# Designing a minibinder against a haloacid dehalogenase

The site on this haloacid dehalogenase from the Terrabacteria group posed a problem of mixed chemistry. Its largely helical surface placed aliphatic and aromatic side chains among aspartates, arginines and glutamines, so a binder had to cover hydrophobic groups without stranding their polar neighbors. All structures here were modeled, and every statement about binding is a prediction from those models, not a measurement.

Target sequence: MIRALIFDFDGLIIDTEEPIYRSWAEVYEAHGVPLPFDQWVKTVGSSNKEFDPQHHLEQQLGHPLAQGELDQRIQRRVELVLAQPLLPGVADLAGAARDRGLKVGVASSSSRDWVRGHLDRLGILDRFDCLRTRDDVEQVKPEPDLYLAVLDCLGVSADEAVAIEDAPNGIRSAKRAGLRTVAVANPITAGLDLSEADVKLGSLAELTLPQLLSRLEHPLP

Starting binder, 87 residues: MLSRRAERLMRQFEIFQERLGRRFTDEQLEKLRELAEILEHLPFFSDSNLESFVEKIARGEETVTFPDGTRVLISLIIQAMIQAMEN

Predicted complex (target, then binder):
Amino acid sequence: MIRALIFDFDGLIIDTEEPIYRSWAEVYEAHGVPLPFDQWVKTVGSSNKEFDPQHHLEQQLGHPLAQGELDQRIQRRVELVLAQPLLPGVADLAGAARDRGLKVGVASSSSRDWVRGHLDRLGILDRFDCLRTRDDVEQVKPEPDLYLAVLDCLGVSADEAVAIEDAPNGIRSAKRAGLRTVAVANPITAGLDLSEADVKLGSLAELTLPQLLSRLEHPLP
Amino acid sequence: MLSRRAERLMRQFEIFQERLGRRFTDEQLEKLRELAEILEHLPFFSDSNLESFVEKIARGEETVTFPDGTRVLISLIIQAMIQAMEN
């Protein structure tokens, strides 16, 4: 019997990747250089950065970017990320879980200030019973540490909890901790291998909590 | 003297003030300068070390209100700026 939902944060509760991409895409566009999306997506869900957009663009141009452009890109990224709304379905699913008596947690490889700050600005911090972040564990995703810490905080066993994730590292982390997993693809992670998840959705708005729980009991072939 | 990294951080705070149409208080600016100097002396940088320091500096849970009425903790703004500078 499922007694808890544990949410990833970045790319699941809010889209934190689009601000990064857009801030660089705007710089590239200003110079008439296409940002190579296929190379960009290789950095998503990886602990290794294979693509450095500043270095790549400067190589294409044959000269460094001006400091003013770099400053503007930084400010643009900050502006965009602070303006990100909740992704569709998050508020409804978390609310429905609490109405049903389920515990609701967050397991994030990001910092406490990042997670708490965004949940606070969005007015939903009090809907989460437990937050576990980078500063709570020695090793982040794909290691299971974050999910194990949330399970302990919520007082539930792994087979009583469902992880909701957008990326392979997070799915692997949850699976290593023994949780069933729901993958919610977004445009940047849609091309990544999410096949380890028990359920795959295009959006949390696609279904209700009872429908989600039913899918986990009776996964599609 | 602030390091090159700390100078870049302080410049981002100045630009942020201009975009908000508001000024940080003198006390907030002094806390931000302390953060910048600590970055100068760290042998390596991680989100966990910075997160703890930012929380200490922002002890009063100071906020900035955006034009749309949204209140945002200064600790989040600092984290967003630092992340953007490292990417």

At the start, the binder's first helix lay near target Asp71 and Gln75, while its fourth ran across target Ile74, Val78, Leu82 and Trp114. Each variant was built on and compared with the baseline, the best design up to that point. Substitutions always refer to the binder.

## T70Q, Q79E and M81Y

Together, T70Q, Q79E and M81Y gave a predicted gain and became the baseline. In helix 4, binder Met81 had contacted target Val78; Tyr81 kept that contact, reached target Ile74 and hydrogen-bonded to target Gln75. A ring with a hydroxyl plausibly suited this partly polar patch. Binder Glu79 stayed against target Trp114, and binder Gln70 in strand 2 only grazed the target. The binder also shifted, so the tyrosine could not be given sole credit.

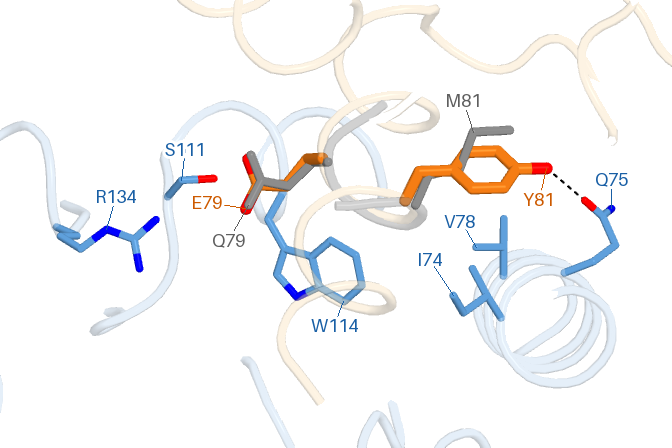
M81Y and Q79E near target Ile74, Gln75, Val78 and Trp114, with old side chains in gray, new ones in orange and target residues in blue. Only one of the repeated predictions is pictured each time, with dashes for its possible hydrogen bonds; some don't hold up in repeat predictions, and the text doesn't count them.

## K31F, L76I and A80V

Predicted binding was far weaker with K31F, L76I and A80V, and the complex could not be modeled reliably. In the baseline, binder Lys31 in helix 2 formed a salt bridge with target Asp113, which phenylalanine cannot do. In helix 4, Leu76 rested against target Leu82, Trp114, Gly117 and His118, and Ala80 against target Val78. Both replacements branch at the beta carbon, which may have crowded the interface or strained the helix.

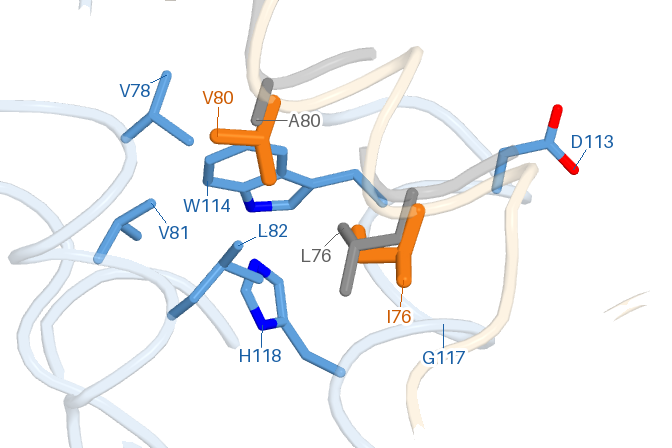
L76I and A80V near target Val78, Leu82, Trp114 and His118.

## P43E, F44Y, E79D and A84I

The combination of P43E, F44Y, E79D and A84I produced a large predicted loss, again without a dependable placement. Binder Ala84 in helix 4 had fitted against target Ile74 and Arg77, with a backbone hydrogen bond to target Arg73, and isoleucine may have been too bulky there. Aspartate shortened the binder side chain facing target Trp114. Loop positions 43 and 44 of the binder had made little contact.

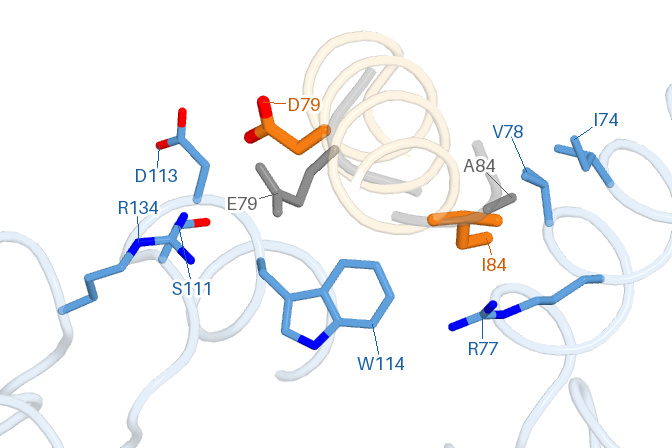
A84I and E79D near target Ile74, Arg77 and Trp114.

## E27M, V72I and L73K

E27M, V72I and L73K were predicted to be tolerated, leaving the baseline unchanged. In strand 2, binder Ile72 made fuller contact with target Leu82 than valine had, and Lys73 lay against target Asp120 as leucine had, with no salt bridge despite the opposite charges. Binder position 27 in helix 2 stayed off the interface, while the backbone hydrogen bond between binder Asn87 and target Trp24 was lost.

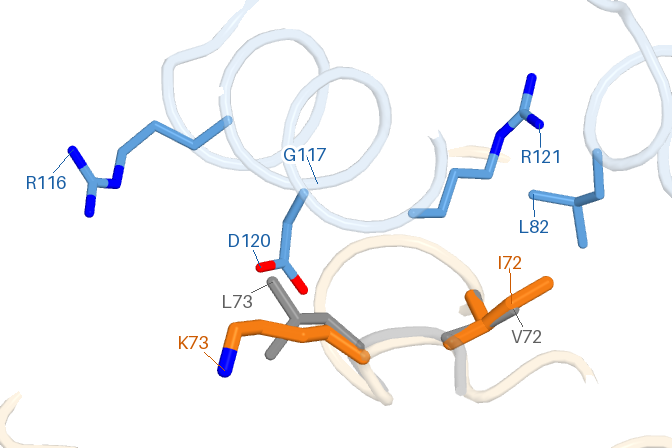
L73K and V72I near target Leu82, Asp120 and Arg121.

## E27R, L76F and A84P

A variant carrying E27R, L76F and A84P was predicted to bind much worse. No trustworthy model emerged, so explanations rested on the old contacts. Phenylalanine may have fitted poorly where binder Leu76 met target Trp114 and Gly117, and proline, lacking an amide hydrogen, could have distorted helix 4 beside target Ile74. Binder Glu27 had no stable contact to lose.

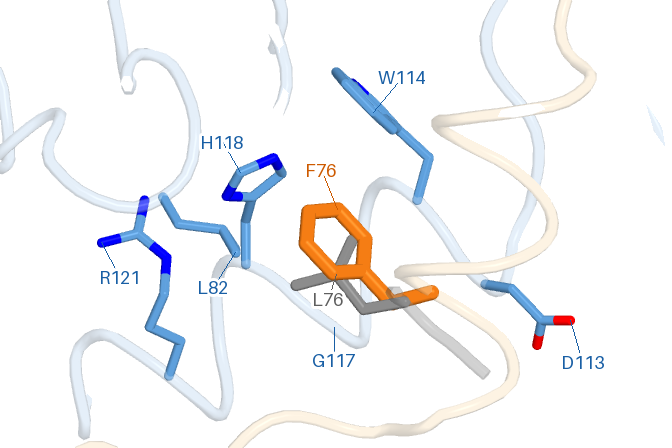
L76F near target Leu82, Trp114, Gly117 and His118.

## H41R, L42M, S46D and E86N

The predicted effect of H41R, L42M, S46D and E86N was neutral, and they were not retained. In the loop after helix 2, binder Met42 reached target Gln75, whereas leucine had made no lasting contact. Binder Arg41 gave up histidine's faint contact with target Asp71, and binder positions 46 and 86 stayed clear of the target. These peripheral changes apparently mattered little or offset one another.

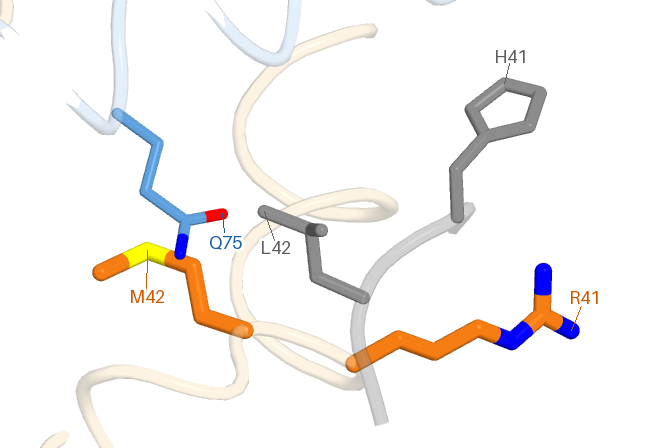
H41R and L42M near target Gln75, with the old binder superimposed on the new pose.

## L73Y, E79A and N87S

With L73Y, E79A and N87S, predicted binding stayed about level, so the baseline stood. Binder Tyr73 preserved the contact with target Asp120. Binder Ala79 touched target Asp113 instead of Trp114, which binder Ala80 now reached. At the binder's end, Ser87 lost asparagine's backbone hydrogen bond to target Trp24, and Ala84 lost its links to target Arg73 and Ile74. Neither binder Glu79 nor those two hydrogen bonds appeared indispensable.

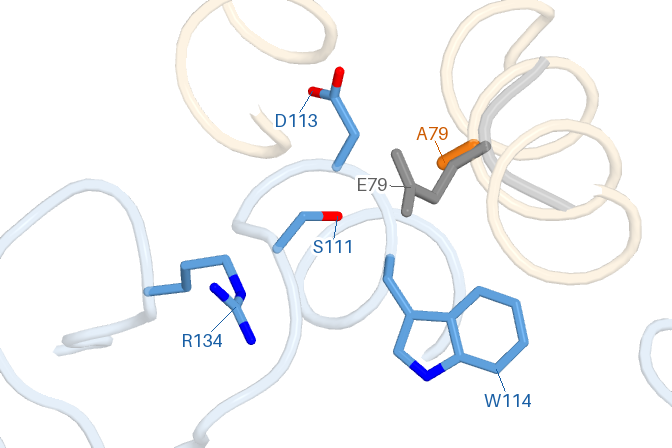
E79A near target Ser111, Asp113 and Trp114.

## P43F, L73I and E79H

P43F, L73I and E79H were predicted to be damaging and were dropped. Binder Phe43 remained off the target, Ile73 still met target Asp120, and His79 still met target Trp114. Histidine removed a negative charge, but the earlier variant with alanine had tolerated that. The contacts did not explain the loss.

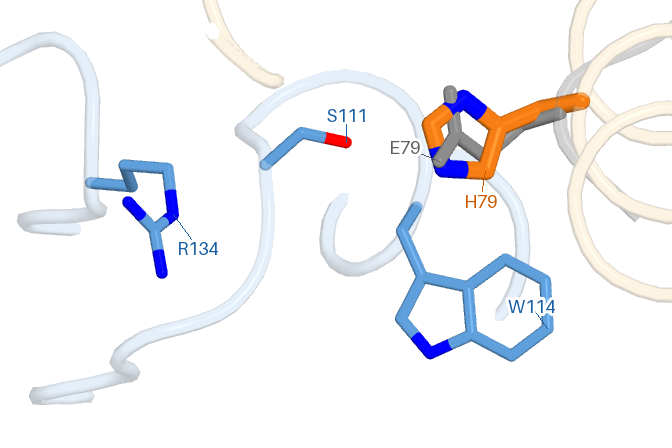
E79H near target Ser111, Trp114 and Arg134.

## P43K, F44M, I77R and A80N

A large predicted loss followed P43K, F44M, I77R and A80N. Binder Arg77 in helix 4 newly contacted target Val78 and Leu82. Binder Asn80 kept alanine's contact with target Val78, added target Val81 and Trp114, and hydrogen-bonded to target Arg77 and the Val78 backbone. Meanwhile, binder Tyr81 lost target Val78, and neither loop substitution engaged the target. Pressing polar groups into a hydrophobic patch may have cost more than the added contacts returned.

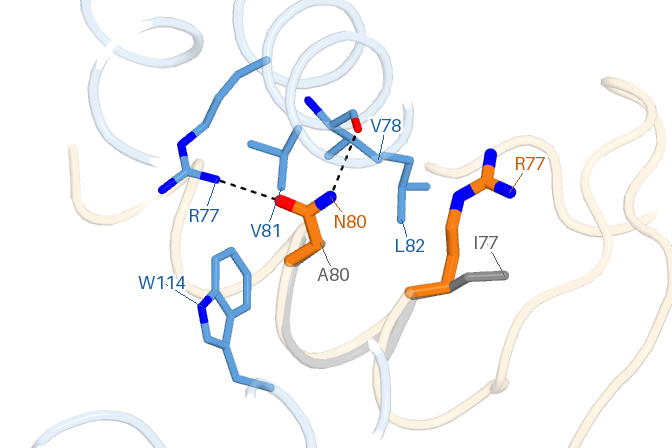
A80N and I77R near target Arg77, Val78, Val81, Leu82 and Trp114.

## E27I, L76F and A84Q

For E27I, L76F and A84Q, the predicted effect was strongly negative, and the binder's position was left uncertain. Binder position 27 had been outside the interface, but the other two substitutions enlarged side chains that faced target Trp114 and Ile74, respectively. Crowding at either place was plausible, though the two could not be separated.

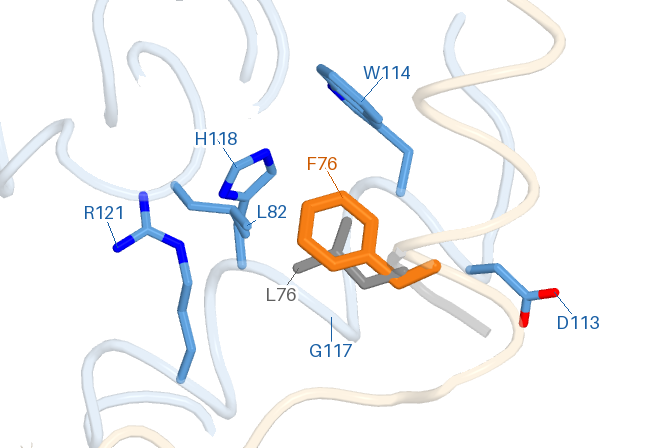
L76F near target Leu82, Trp114, Gly117 and His118.

## L76F, I77M and Q83E

Combining L76F, I77M and Q83E made predicted binding much weaker. Binder Phe76 touched the same target residues as leucine, Met77 gained target Leu82, and Glu83 replaced glutamine against target Trp114. Binder Glu79 gained a hydrogen bond to target Ser111 but sat near the similarly charged target Asp113, while binder Ser75 lost Asp113 and Asn87 lost target Trp24. Poorer fit or charge repulsion could have contributed.

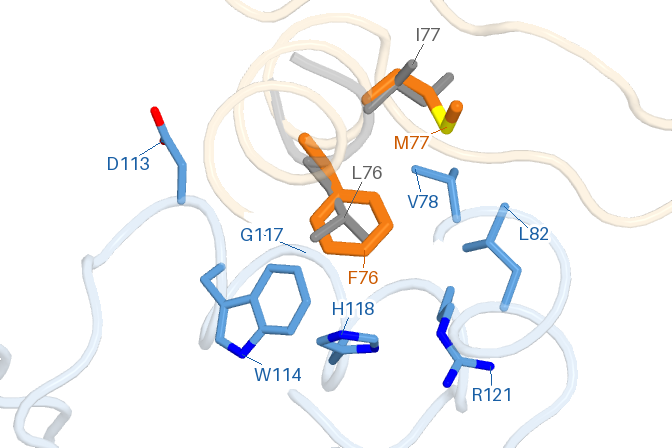
L76F and I77M near target Val78, Leu82, Trp114 and His118.

## L76A, E79Q and Q83M

L76A, E79Q and Q83M were predicted to be highly damaging, and no reliable binding arrangement was found. All three binder positions had contacted target Trp114. Alanine removed most of the leucine side chain that also reached target Leu82, Gly117 and His118. Alongside the isoleucine and phenylalanine variants, this suggested a need for leucine's particular size and shape.

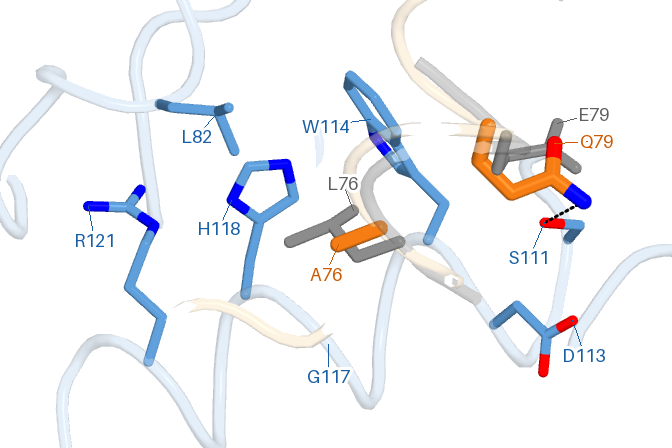
L76A and E79Q near target Leu82, Asp113, Trp114 and His118.

## L73M, Q83M and A84N

The variant with L73M, Q83M and A84N was predicted to bind worse. The two methionines kept the contacts with target Asp120 and Trp114, respectively. Binder Asn84 hydrogen-bonded to target Arg77 but lost alanine's backbone bond to target Arg73. Binder Met85 and Asn87 also lost contacts, and Glu79 approached target Asp113. New hydrogen bonds to target Gln75 and Ser111 did not compensate, perhaps because the larger residue at 84 unsettled the helix end.

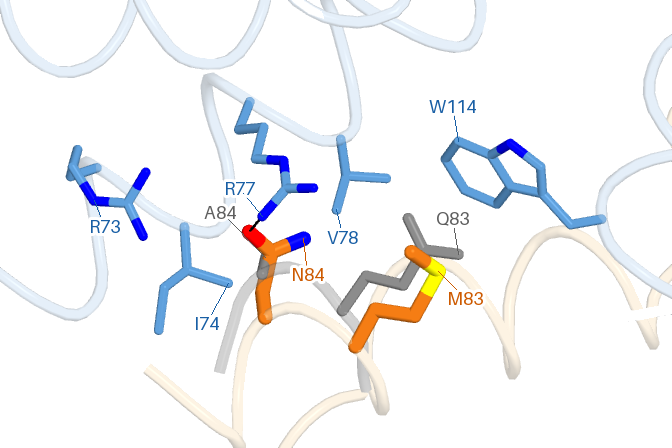
A84N and Q83M near target Arg73, Ile74, Arg77 and Trp114.

## F16Y, L42M, F44H and T63Y

Predicted binding was stronger with F16Y, L42M, F44H and T63Y, and all were carried forward. The previously loose binder loop engaged: Met42 met target Asp71 and Ile74, and His44 lay against target Gln67 and Gly68 with a backbone hydrogen bond to Asp71. Neighboring binder Pro43 and Phe45 gained contacts too, although Asn87 lost its bond to target Trp24.

In strand 1, binder Tyr63 hydrogen-bonded to target Asp120, which threonine had not reached. Binder Tyr16 in helix 1 stayed off the target. L42M had already appeared in a neutral variant, so the gain probably depended on its new companions, though none was isolated.

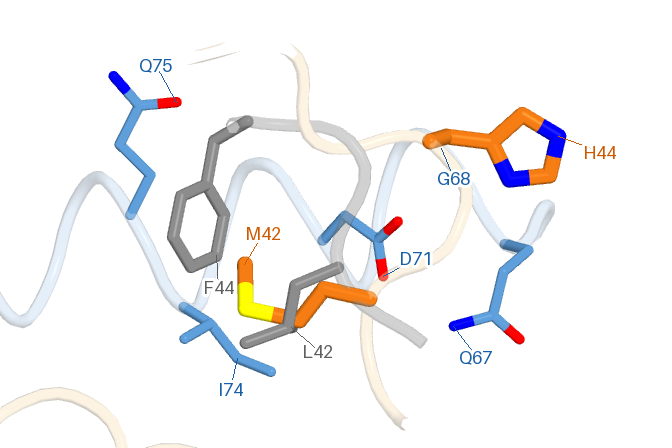
F44H and L42M near target Gln67, Gly68, Asp71 and Ile74, with the old binder superimposed on the new pose.

## L50A, S75G and M85I

The set L50A, S75G and M85I was predicted to be advantageous and became the baseline. In helix 4, binder Gly75 had less contact with target Asp113 than serine had, and Ile85 only brushed target Ile74, like the methionine before it. Binder Ala50 in helix 3 remained outside the interface. Elsewhere, binder His44 gained packing and another hydrogen bond with target Asp71, while Phe45 lost its firm contacts and Glu79 lost a bond to target Ser111. The benefit may have come indirectly, through a better-seated histidine.

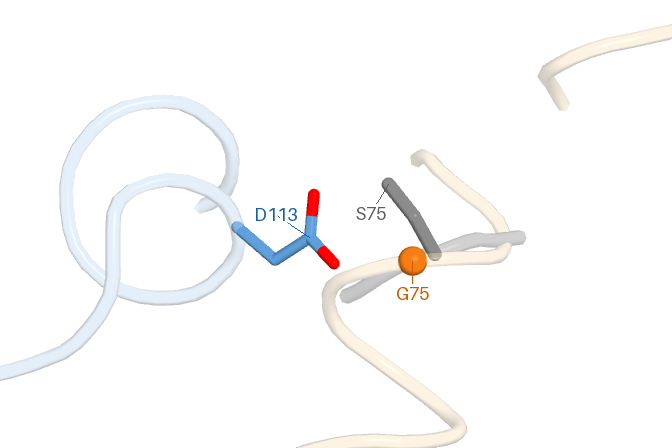
S75G near target Asp113.

## L9A, E27S and V54A

L9A, E27S and V54A caused a large predicted loss. These positions, in binder helices 1, 2 and 3, had no persistent contact with the target before or after, and only the contact between binder His44 and target Gly68 disappeared. That hardly accounted for the result. Trimming two hydrophobic side chains may instead have weakened the binder's own fold.

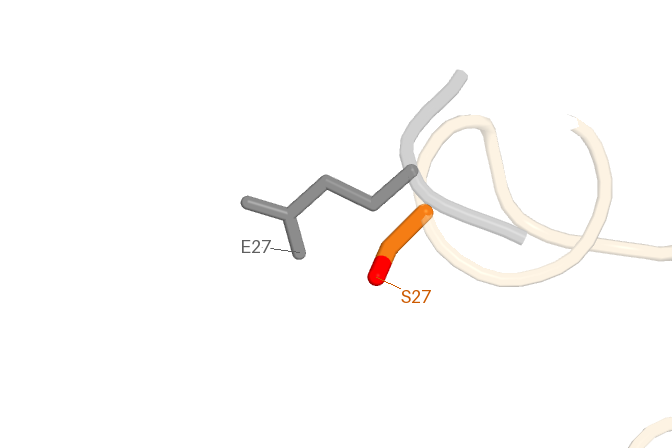
E27S, with no target residue near enough to be drawn.

## F45N, L76M and N87Q

With F45N, L76M and N87Q, the binder was predicted to bind far worse. Binder Met76 retained leucine's partners, and Gln87 reached target Trp24 and Lys49, but Asn45 lost phenylalanine's slight contact with target Asp71. The binder shifted, gaining contacts around target Asp113, Trp114 and Gly117 while its Met42 and Pro43 disengaged. Either the loop substitution or a different fit at position 76 could have disturbed that loop's seating.

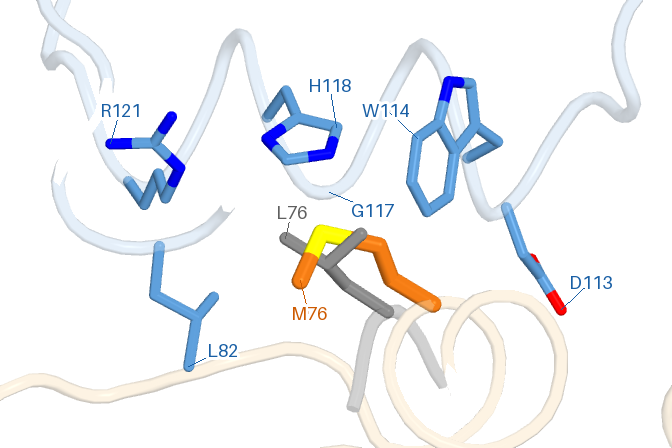
L76M near target Leu82, Trp114, Gly117 and His118.

## The resulting design

The best design overall carried T70Q, Q79E, M81Y, F16Y, L42M, F44H, T63Y, L50A, S75G and M85I. It was predicted to bind far better than the starting design, and its interface was modeled with confidence.

Final binder sequence: MLSRRAERLMRQFEIYQERLGRRFTDEQLEKLRELAEILEHMPHFSDSNAESFVEKIARGEEYVTFPDGQRVLIGLIIEAYIQAIEN

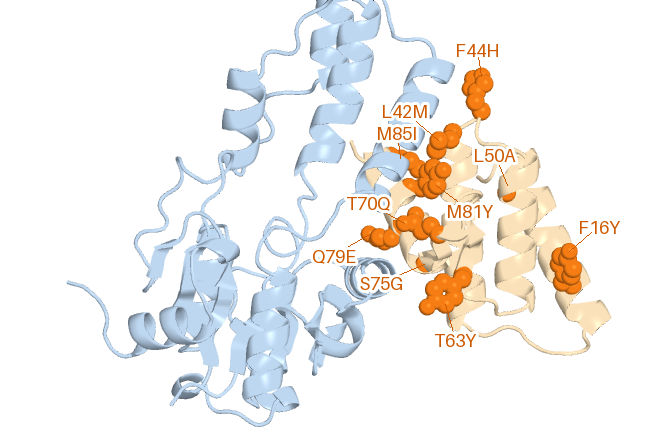
The whole final complex, with the target in pale blue, the binder in pale orange and side chains that differ from the start as orange spheres.

## What the predictions favored at this site

The predictions favored a closely fitted helix 4, with binder Leu76 against target Leu82, Trp114, Gly117 and His118, and small alanines at 80 and 84 facing target Val78 and Ile74. Every variant that changed one of these three was predicted to bind worse, although always with other substitutions present. Binder Tyr81 combined hydrophobic contact with a hydrogen bond to target Gln75, while binder Glu79 and Gln83 flanked target Trp114 and binder Phe66 covered target Leu82.

At the edges, the models favored hydrogen-bonding rings for the target's aspartates: binder His44 for Asp71, supported by Met42 and Pro43, and binder Tyr63 for Asp120. Binder positions 73 and 79 allowed some variation. The predictions argued against resizing or reshaping the side chain at binder position 76, enlarging those at 80 and 84, pushing polar groups into the target's Val78–Leu82 patch, and trimming hydrophobic residues that may support the binder's fold.